# A minibinder on the sheet of a ChuX/HutX family protein

The binder covered a stretch of β-sheet on its target, a ChuX/HutX family heme-like substrate-binding protein from Betaproteobacteria. This surface offered exposed strand edges and a hydrophobic face bordered by charged loops. The 86-residue minibinder paired its strands with those edges and laid its first helix across the face. All structures and binding outcomes were computed, not measured.

Target sequence: MREDAVEQLLRRAAAIEAPIMVFAGNGGMIQIHTGPVRNVQVVGDWLNVLDPDFNLHLRTDLIAEAWVTRKPGDNGVVSSLELFDERGESLATFFGERKPGRPERAEWVKLLGELPPQEKADVA

Starting binder: SEEEEFEELAEVYFEYAAIMLGISKEELEEQGISRKRLKDLSEEEIEKVKKKAKEIQDKKGVSMPNSESFGLVNLDGNIYIVKPNQ

Predicted structure:
Amino acid sequence: MREDAVEQLLRRAAAIEAPIMVFAGNGGMIQIHTGPVRNVQVVGDWLNVLDPDFNLHLRTDLIAEAWVTRKPGDNGVVSSLELFDERGESLATFFGERKPGRPERAEWVKLLGELPPQEKADVA
Amino acid sequence: SEEEEFEELAEVYFEYAAIMLGISKEELEEQGISRKRLKDLSEEEIEKVKKKAKEIQDKKGVSMPNSESFGLVNLDGNIYIVKPNQ
Repeated sequence: MREDAVEQLLRRAAAIEAPIMVFAGNGGMIQIHTGPVRNVQVVGDWLNVLDPDFNLHLRTDLIAEAWVTRKPGDNGVVSSLELFDERGESLATFFGERKPGRPERAEWVKLLGELPPQEKADVA
Repeated sequence: SEEEEFEELAEVYFEYAAIMLGISKEELEEQGISRKRLKDLSEEEIEKVKKKAKEIQDKKGVSMPNSESFGLVNLDGNIYIVKPNQ
């Protein structure tokens, strides 16, 4: 279920050519990628993006929590899919691509709303 | 310009990093902010940035090797926004 949500996110983002941002890290270092997703492949427990300019490798069996969140930002609501391991440590956070001074893209908001139900979705 | 695009992207990345970390932008700014490009750093700073970037790639549950991406790095109380391949 939790790994199914992130796989659906990536496959749908690729299908509609919706650019995303992926943040992976912590307070000491955050690696950030922005752009489209094209080649999504599952190999065992690994969910992978295998694009020339973007490689992502994610152990879906380590996802303990997956939350769709909506929080206030400088230019409107910021919607994300947040993944955490069993220790509560962030594995990755997915945002839609956002241009400076502009609100979130409508296709990103719709995409998140179409993901499978989450038990710990934000109650706002 | 390229400089203006970098500064505008840095603002978005900083805002979203604060959201990801679950803290306010003010709390994140208390650590100091330097929006430098990798080319503007000394060799020592570059090595520190590279070591910090490897820590993310050593996380067991996720990695983004060979990606054309940006990094937000906290070095000795200064936050840098860098491109790994620049």

Each candidate was made from the parent, the best design up to that point, and every substitution was in the binder.

## Helix 1 and the strand edges

Predicted affinity after Y16I, in helix 1, stood below the parent's. The tyrosine had touched target M21, F23, V78 and F95 and hydrogen-bonded to R98, whereas isoleucine reached only F23 and F95. Shorter reach probably mattered in this background, and the starting design stayed.

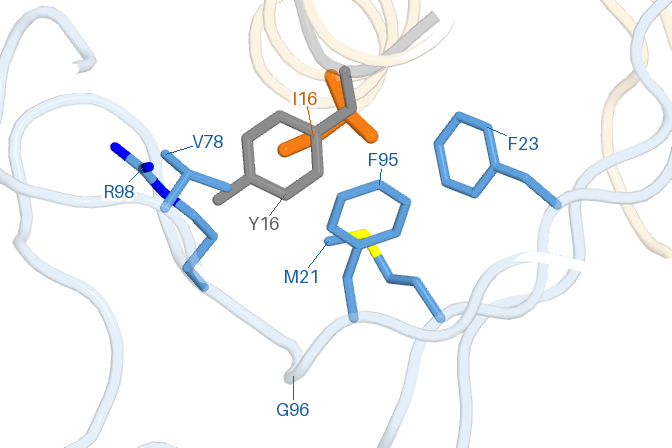
Y16I beside target M21, F23, V78, F95 and R98, with the old side chain gray, the new one orange and target residues blue. Only one of the repeated predictions is pictured each time, with dashes for its possible hydrogen bonds; the text goes by what most predictions agree on, which may be fewer bonds.

With K60L, M64K and L72F, modelled binding suffered badly. The complex could not be placed reliably, leaving the new contacts unknown. In strand 2, M64 had nestled among target V22, Q31, F54 and L56, plausibly a poor home for a charge, though the other substitutions may have contributed.

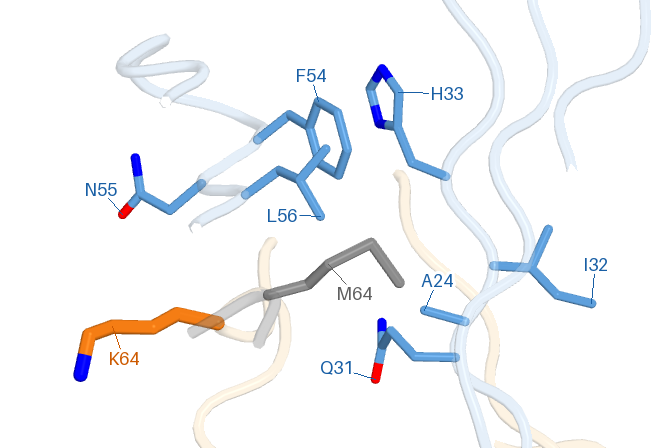
M64K with target Q31, F54 and L56.

The verdict on Y16N, V62D and S63I was far poorer predicted binding, again without a dependable pose. Binder Y16 had covered the hydrophobic face, and V62 in strand 2 had rested against target A24 and L58. Polar replacements likely suited neither patch, but their effects could not be separated from S63I.

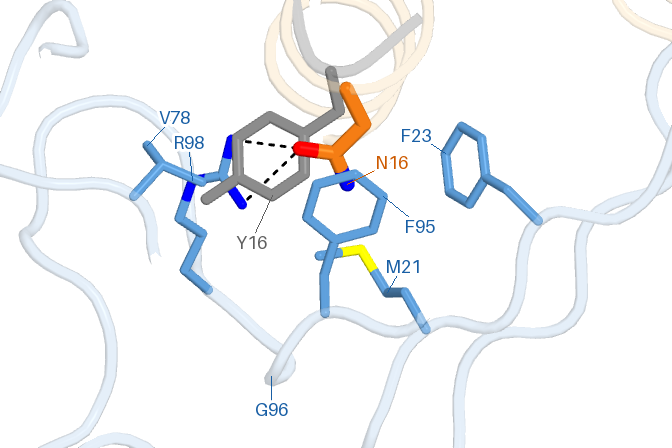
Y16N with target M21, F23, F95 and R98.

The candidate carrying P65S and Y80L was predicted to gain affinity and became the parent. In strand 2, P65 had leaned on target N55 and H57, while serine formed a backbone hydrogen bond with N55. Proline lacks an amide hydrogen, so replacing it plausibly extended the strand pairing. Position 80 made no persistent target contact either way, although an indirect contribution remained possible.

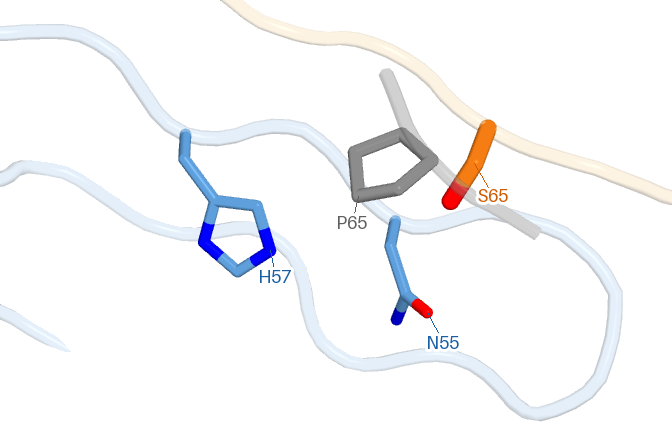
P65S beside target N55 and H57.

Together, E15V and M64S pushed computed binding sharply downward, and no trustworthy pose emerged. In helix 1, E15 had hydrogen-bonded to the backbone of target D74, which a valine side chain cannot do. Serine was probably also too small to fill methionine's place among target V22, F54 and L56.

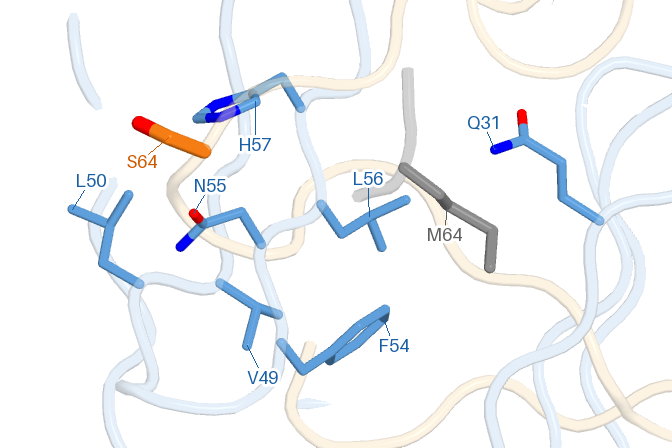
M64S near target Q31, F54 and L56, with the variant laid onto the parent's pose.

## Helix 3, strand 2 and the hydrophobic face

With Y16I, K52Y and S63A, the binder ranked above the parent in predicted binding, and all three were kept. In helix 3, Y52 retained lysine's contacts with target G28 and M29 and added a hydrogen bond from its backbone to N26. A63 preserved the backbone pairing with target H57 and also packed against it. I16 again gave up target V78 and R98. Since Y16I alone had been unfavorable, its companions or the newer background presumably compensated.

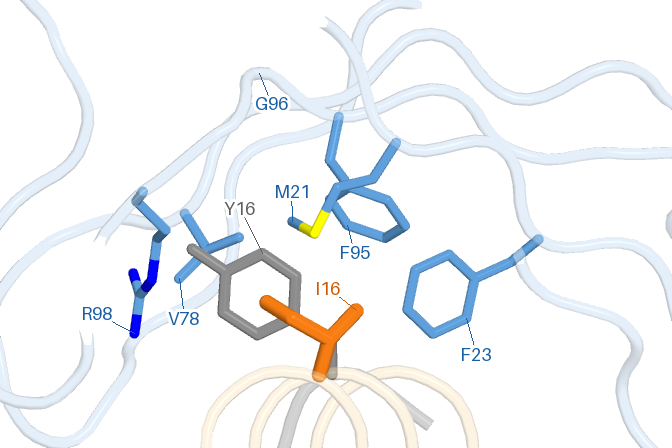
Y16I with target M21, F23, V78, F95 and R98.

Modelled affinity after I56M, A63V and E68N fell far below the parent's. In helix 3, M56 kept target A24, G25 and Q31 but lost N26, while binder V49 and K60 slipped off target M29 and L91. V63 held alanine's contacts, and residue 68 still only grazed target D53. Helix 3 may have seated less well, but these shifts hardly explained so large a drop.

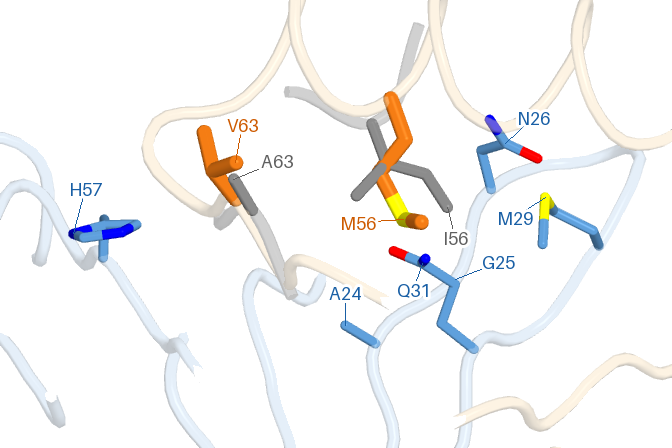
I56M and A63V with target A24, G25, N26, Q31 and H57.

As for M20Y in helix 1, predicted binding improved greatly, and the substitution was carried forward. Methionine had touched target F23 and F95. Tyrosine lay against F23, I30 and T93 and hydrogen-bonded to the G25 backbone, while binder L21 regained target I30. The site apparently suited a ring that could cover nonpolar surface and deliver a hydroxyl to its polar rim.

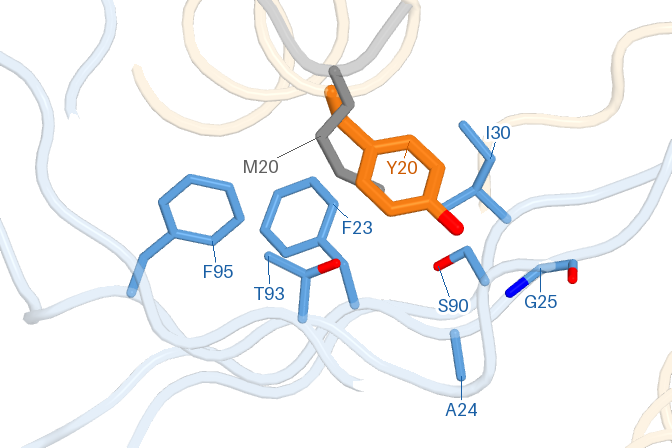
M20Y among target F23, G25, I30, T93 and F95.

## The loop between strands 2 and 3

The result for S67H was poorer computed binding. This loop serine had hydrogen-bonded to target H33, but histidine found no lasting partner, and the backbone bonds from binder N66 and E68 to target F54 and D53 disappeared. The larger ring probably rearranged the loop.

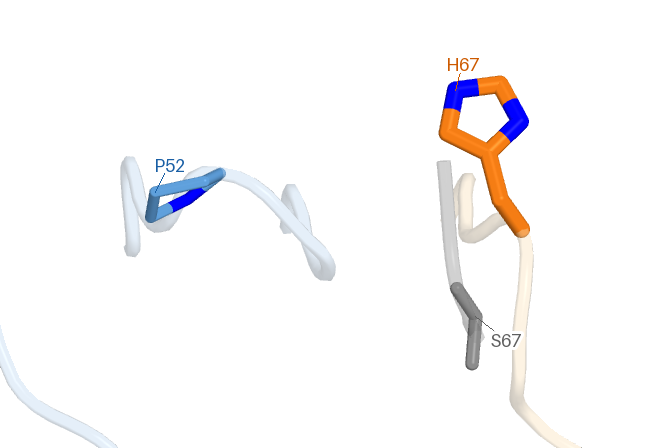
S67H near target P52, with the parent laid onto the new pose.

The M64Q, S69F and G71I candidate was predicted to lose affinity. Q64 hydrogen-bonded to the backbone of target Q31 but gave up methionine's contact with F54. F69 touched target I32 and H33, and I71 touched M29, yet the backbone bonds that S69 and G71 had made to T34 and I32 were gone. Added hydrophobic contact seemingly did not repay the lost pairing.

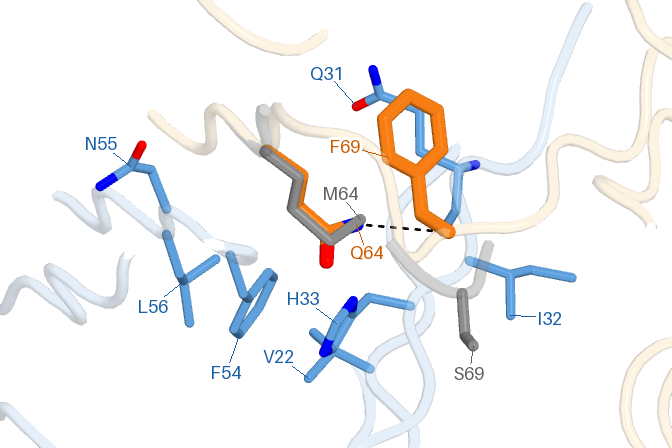
M64Q and S69F with target V22, Q31, I32, H33 and F54.

On its own, N66Y pushed modelled binding downward. Asparagine had paired through its backbone with target F54. Tyrosine made no stable contact, and binder E68 also let go of target D53. As at position 67, a bulky side chain seemed to disturb the loop's shape.

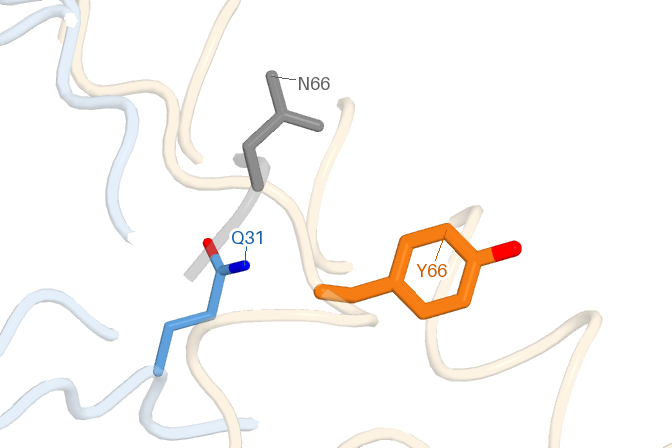
N66Y near target Q31, with the parent laid onto the new pose.

## Helix 1, its neighboring loops and strand 2

With V12Y, S65A and D76K, the binder's predicted binding ranked far below the parent's. In helix 1, V12 had fitted among target M21, R98, K99 and P100. Tyrosine lost K99, and neighboring binder E11 lost P100. A65 kept the backbone bond to target N55, and K76 settled against G28, which aspartate had only brushed. Crowding under helix 1 was one possible cause.

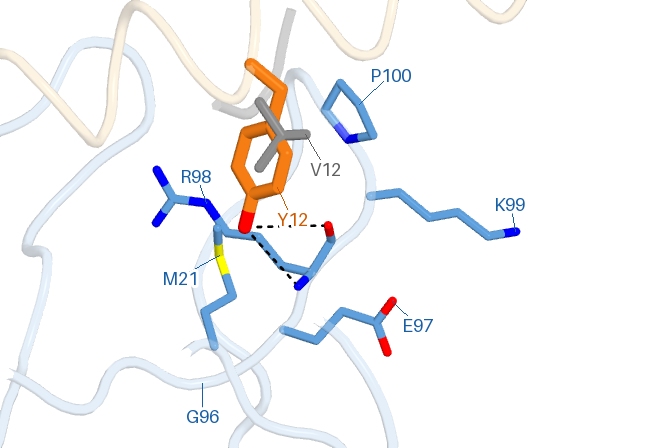
V12Y among target M21, R98, K99 and P100.

Computed affinity after K25R and A63V stood far below the parent's. In helix 2, arginine retained the salt bridge to target D74, and valine kept alanine's contacts with H57, so the local contacts offered no explanation. Farther away, binder E68 and S69 lost backbone bonds to the target. A63V had now appeared in two large losses, making β-branching there suspect, though unproven.

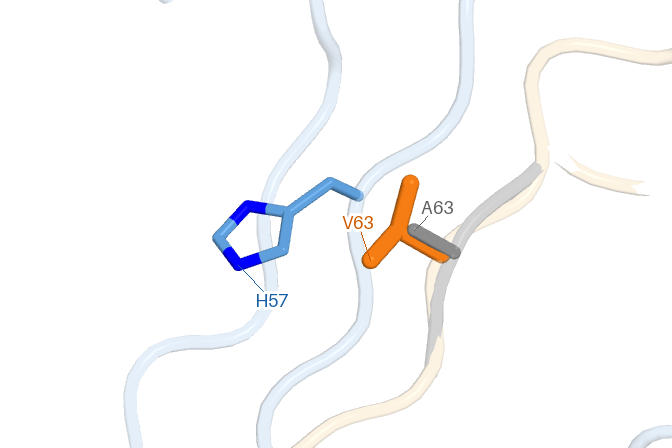
A63V beside target H57.

In the case of E15A, predicted binding suffered severely. The glutamate had only skimmed target D74, N75 and R98, and alanine made no sustained contact, so direct contacts accounted for little. Nearby, binder E11 and V12 lost target P100 and R98, respectively. Longer-range attraction to R98 may have helped position the helix.

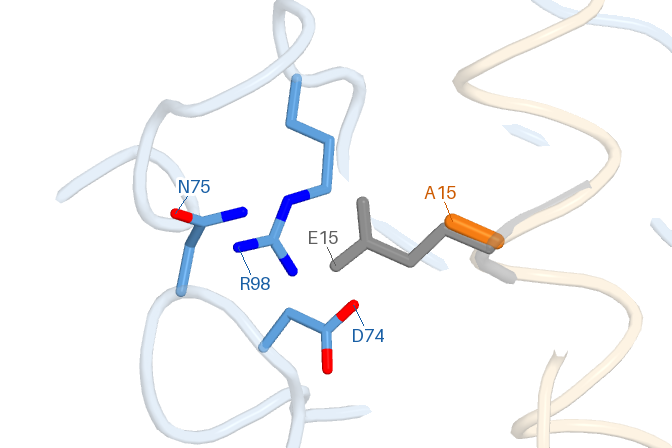
E15A with target D74, N75 and R98.

V12T with Y13L came down to much poorer modelled binding. Of valine's target partners, threonine kept only R98. Leucine retained target I32 but lost tyrosine's contact with M21 and its hydrogen bond to T34. Together they probably loosened this turn of helix 1 from the sheet.

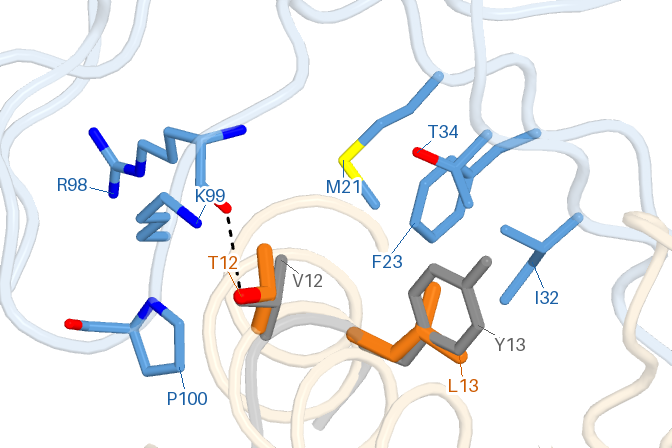
V12T and Y13L with target M21, I32, T34, R98, K99 and P100.

With E8R, E15K and A53V, the binder was expected to bind far more weakly than the parent. R8 scarcely reached target P100, where glutamate had rested, and K15 only brushed D74, although V53 in helix 3 gained firmer contact with M29. The two charge reversals may have made helix 1 too positive for the region around target R98 and K99.

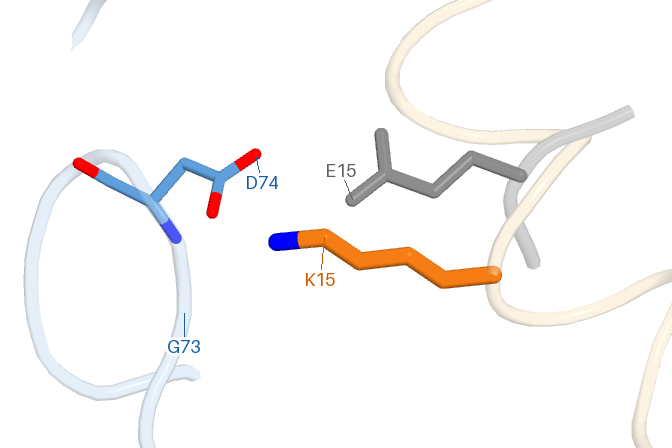
E15K near target G73 and D74, with the parent laid onto the new pose.

## The interface as a whole

The best design was the M20Y candidate, which also carried Y16I, K52Y, S63A, P65S and Y80L. It was predicted to bind far better than the start, with a confidently modelled interface.

Final binder: SEEEEFEELAEVYFEIAAIYLGISKEELEEQGISRKRLKDLSEEEIEKVKKYAKEIQDKKGVAMSNSESFGLVNLDGNILIVKPNQ

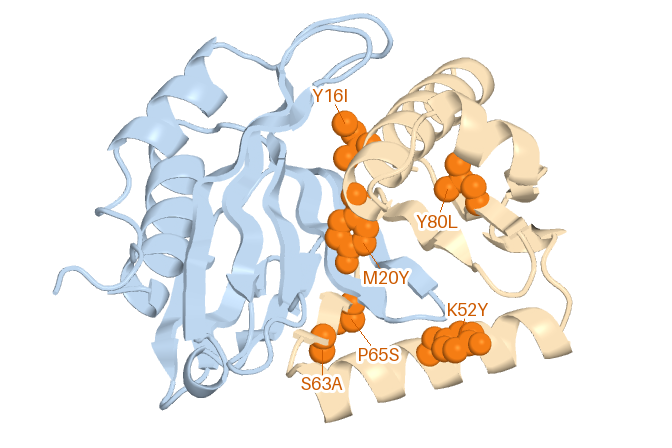
The final complex, with the target pale blue, the binder pale orange and side chains that differ from the start as orange spheres.

Along helix 1, the predictions favored a compact hydrophobic residue at binder position 12 and tyrosines at 13 and 20, each combining packing with a hydrogen bond. Y20 was the only gain traced to a single substitution. Position 16 supplied hydrophobic cover for target F23 and F95, though isoleucine succeeded only alongside other changes. Glutamate was preferred at 15, and K25 paired with target D74.

At the strand edges, they favored a small residue at binder position 63, a free backbone amide at 65 and methionine at 64, with Y52 and I56 covering the turn around target N26 and G28. They disfavored rings at 66 and 67 and, on the weaker evidence of combined substitutions, polar residues at 64, β-branching at 63, bulk at 12, 69 or 71, and added positive charge on helix 1.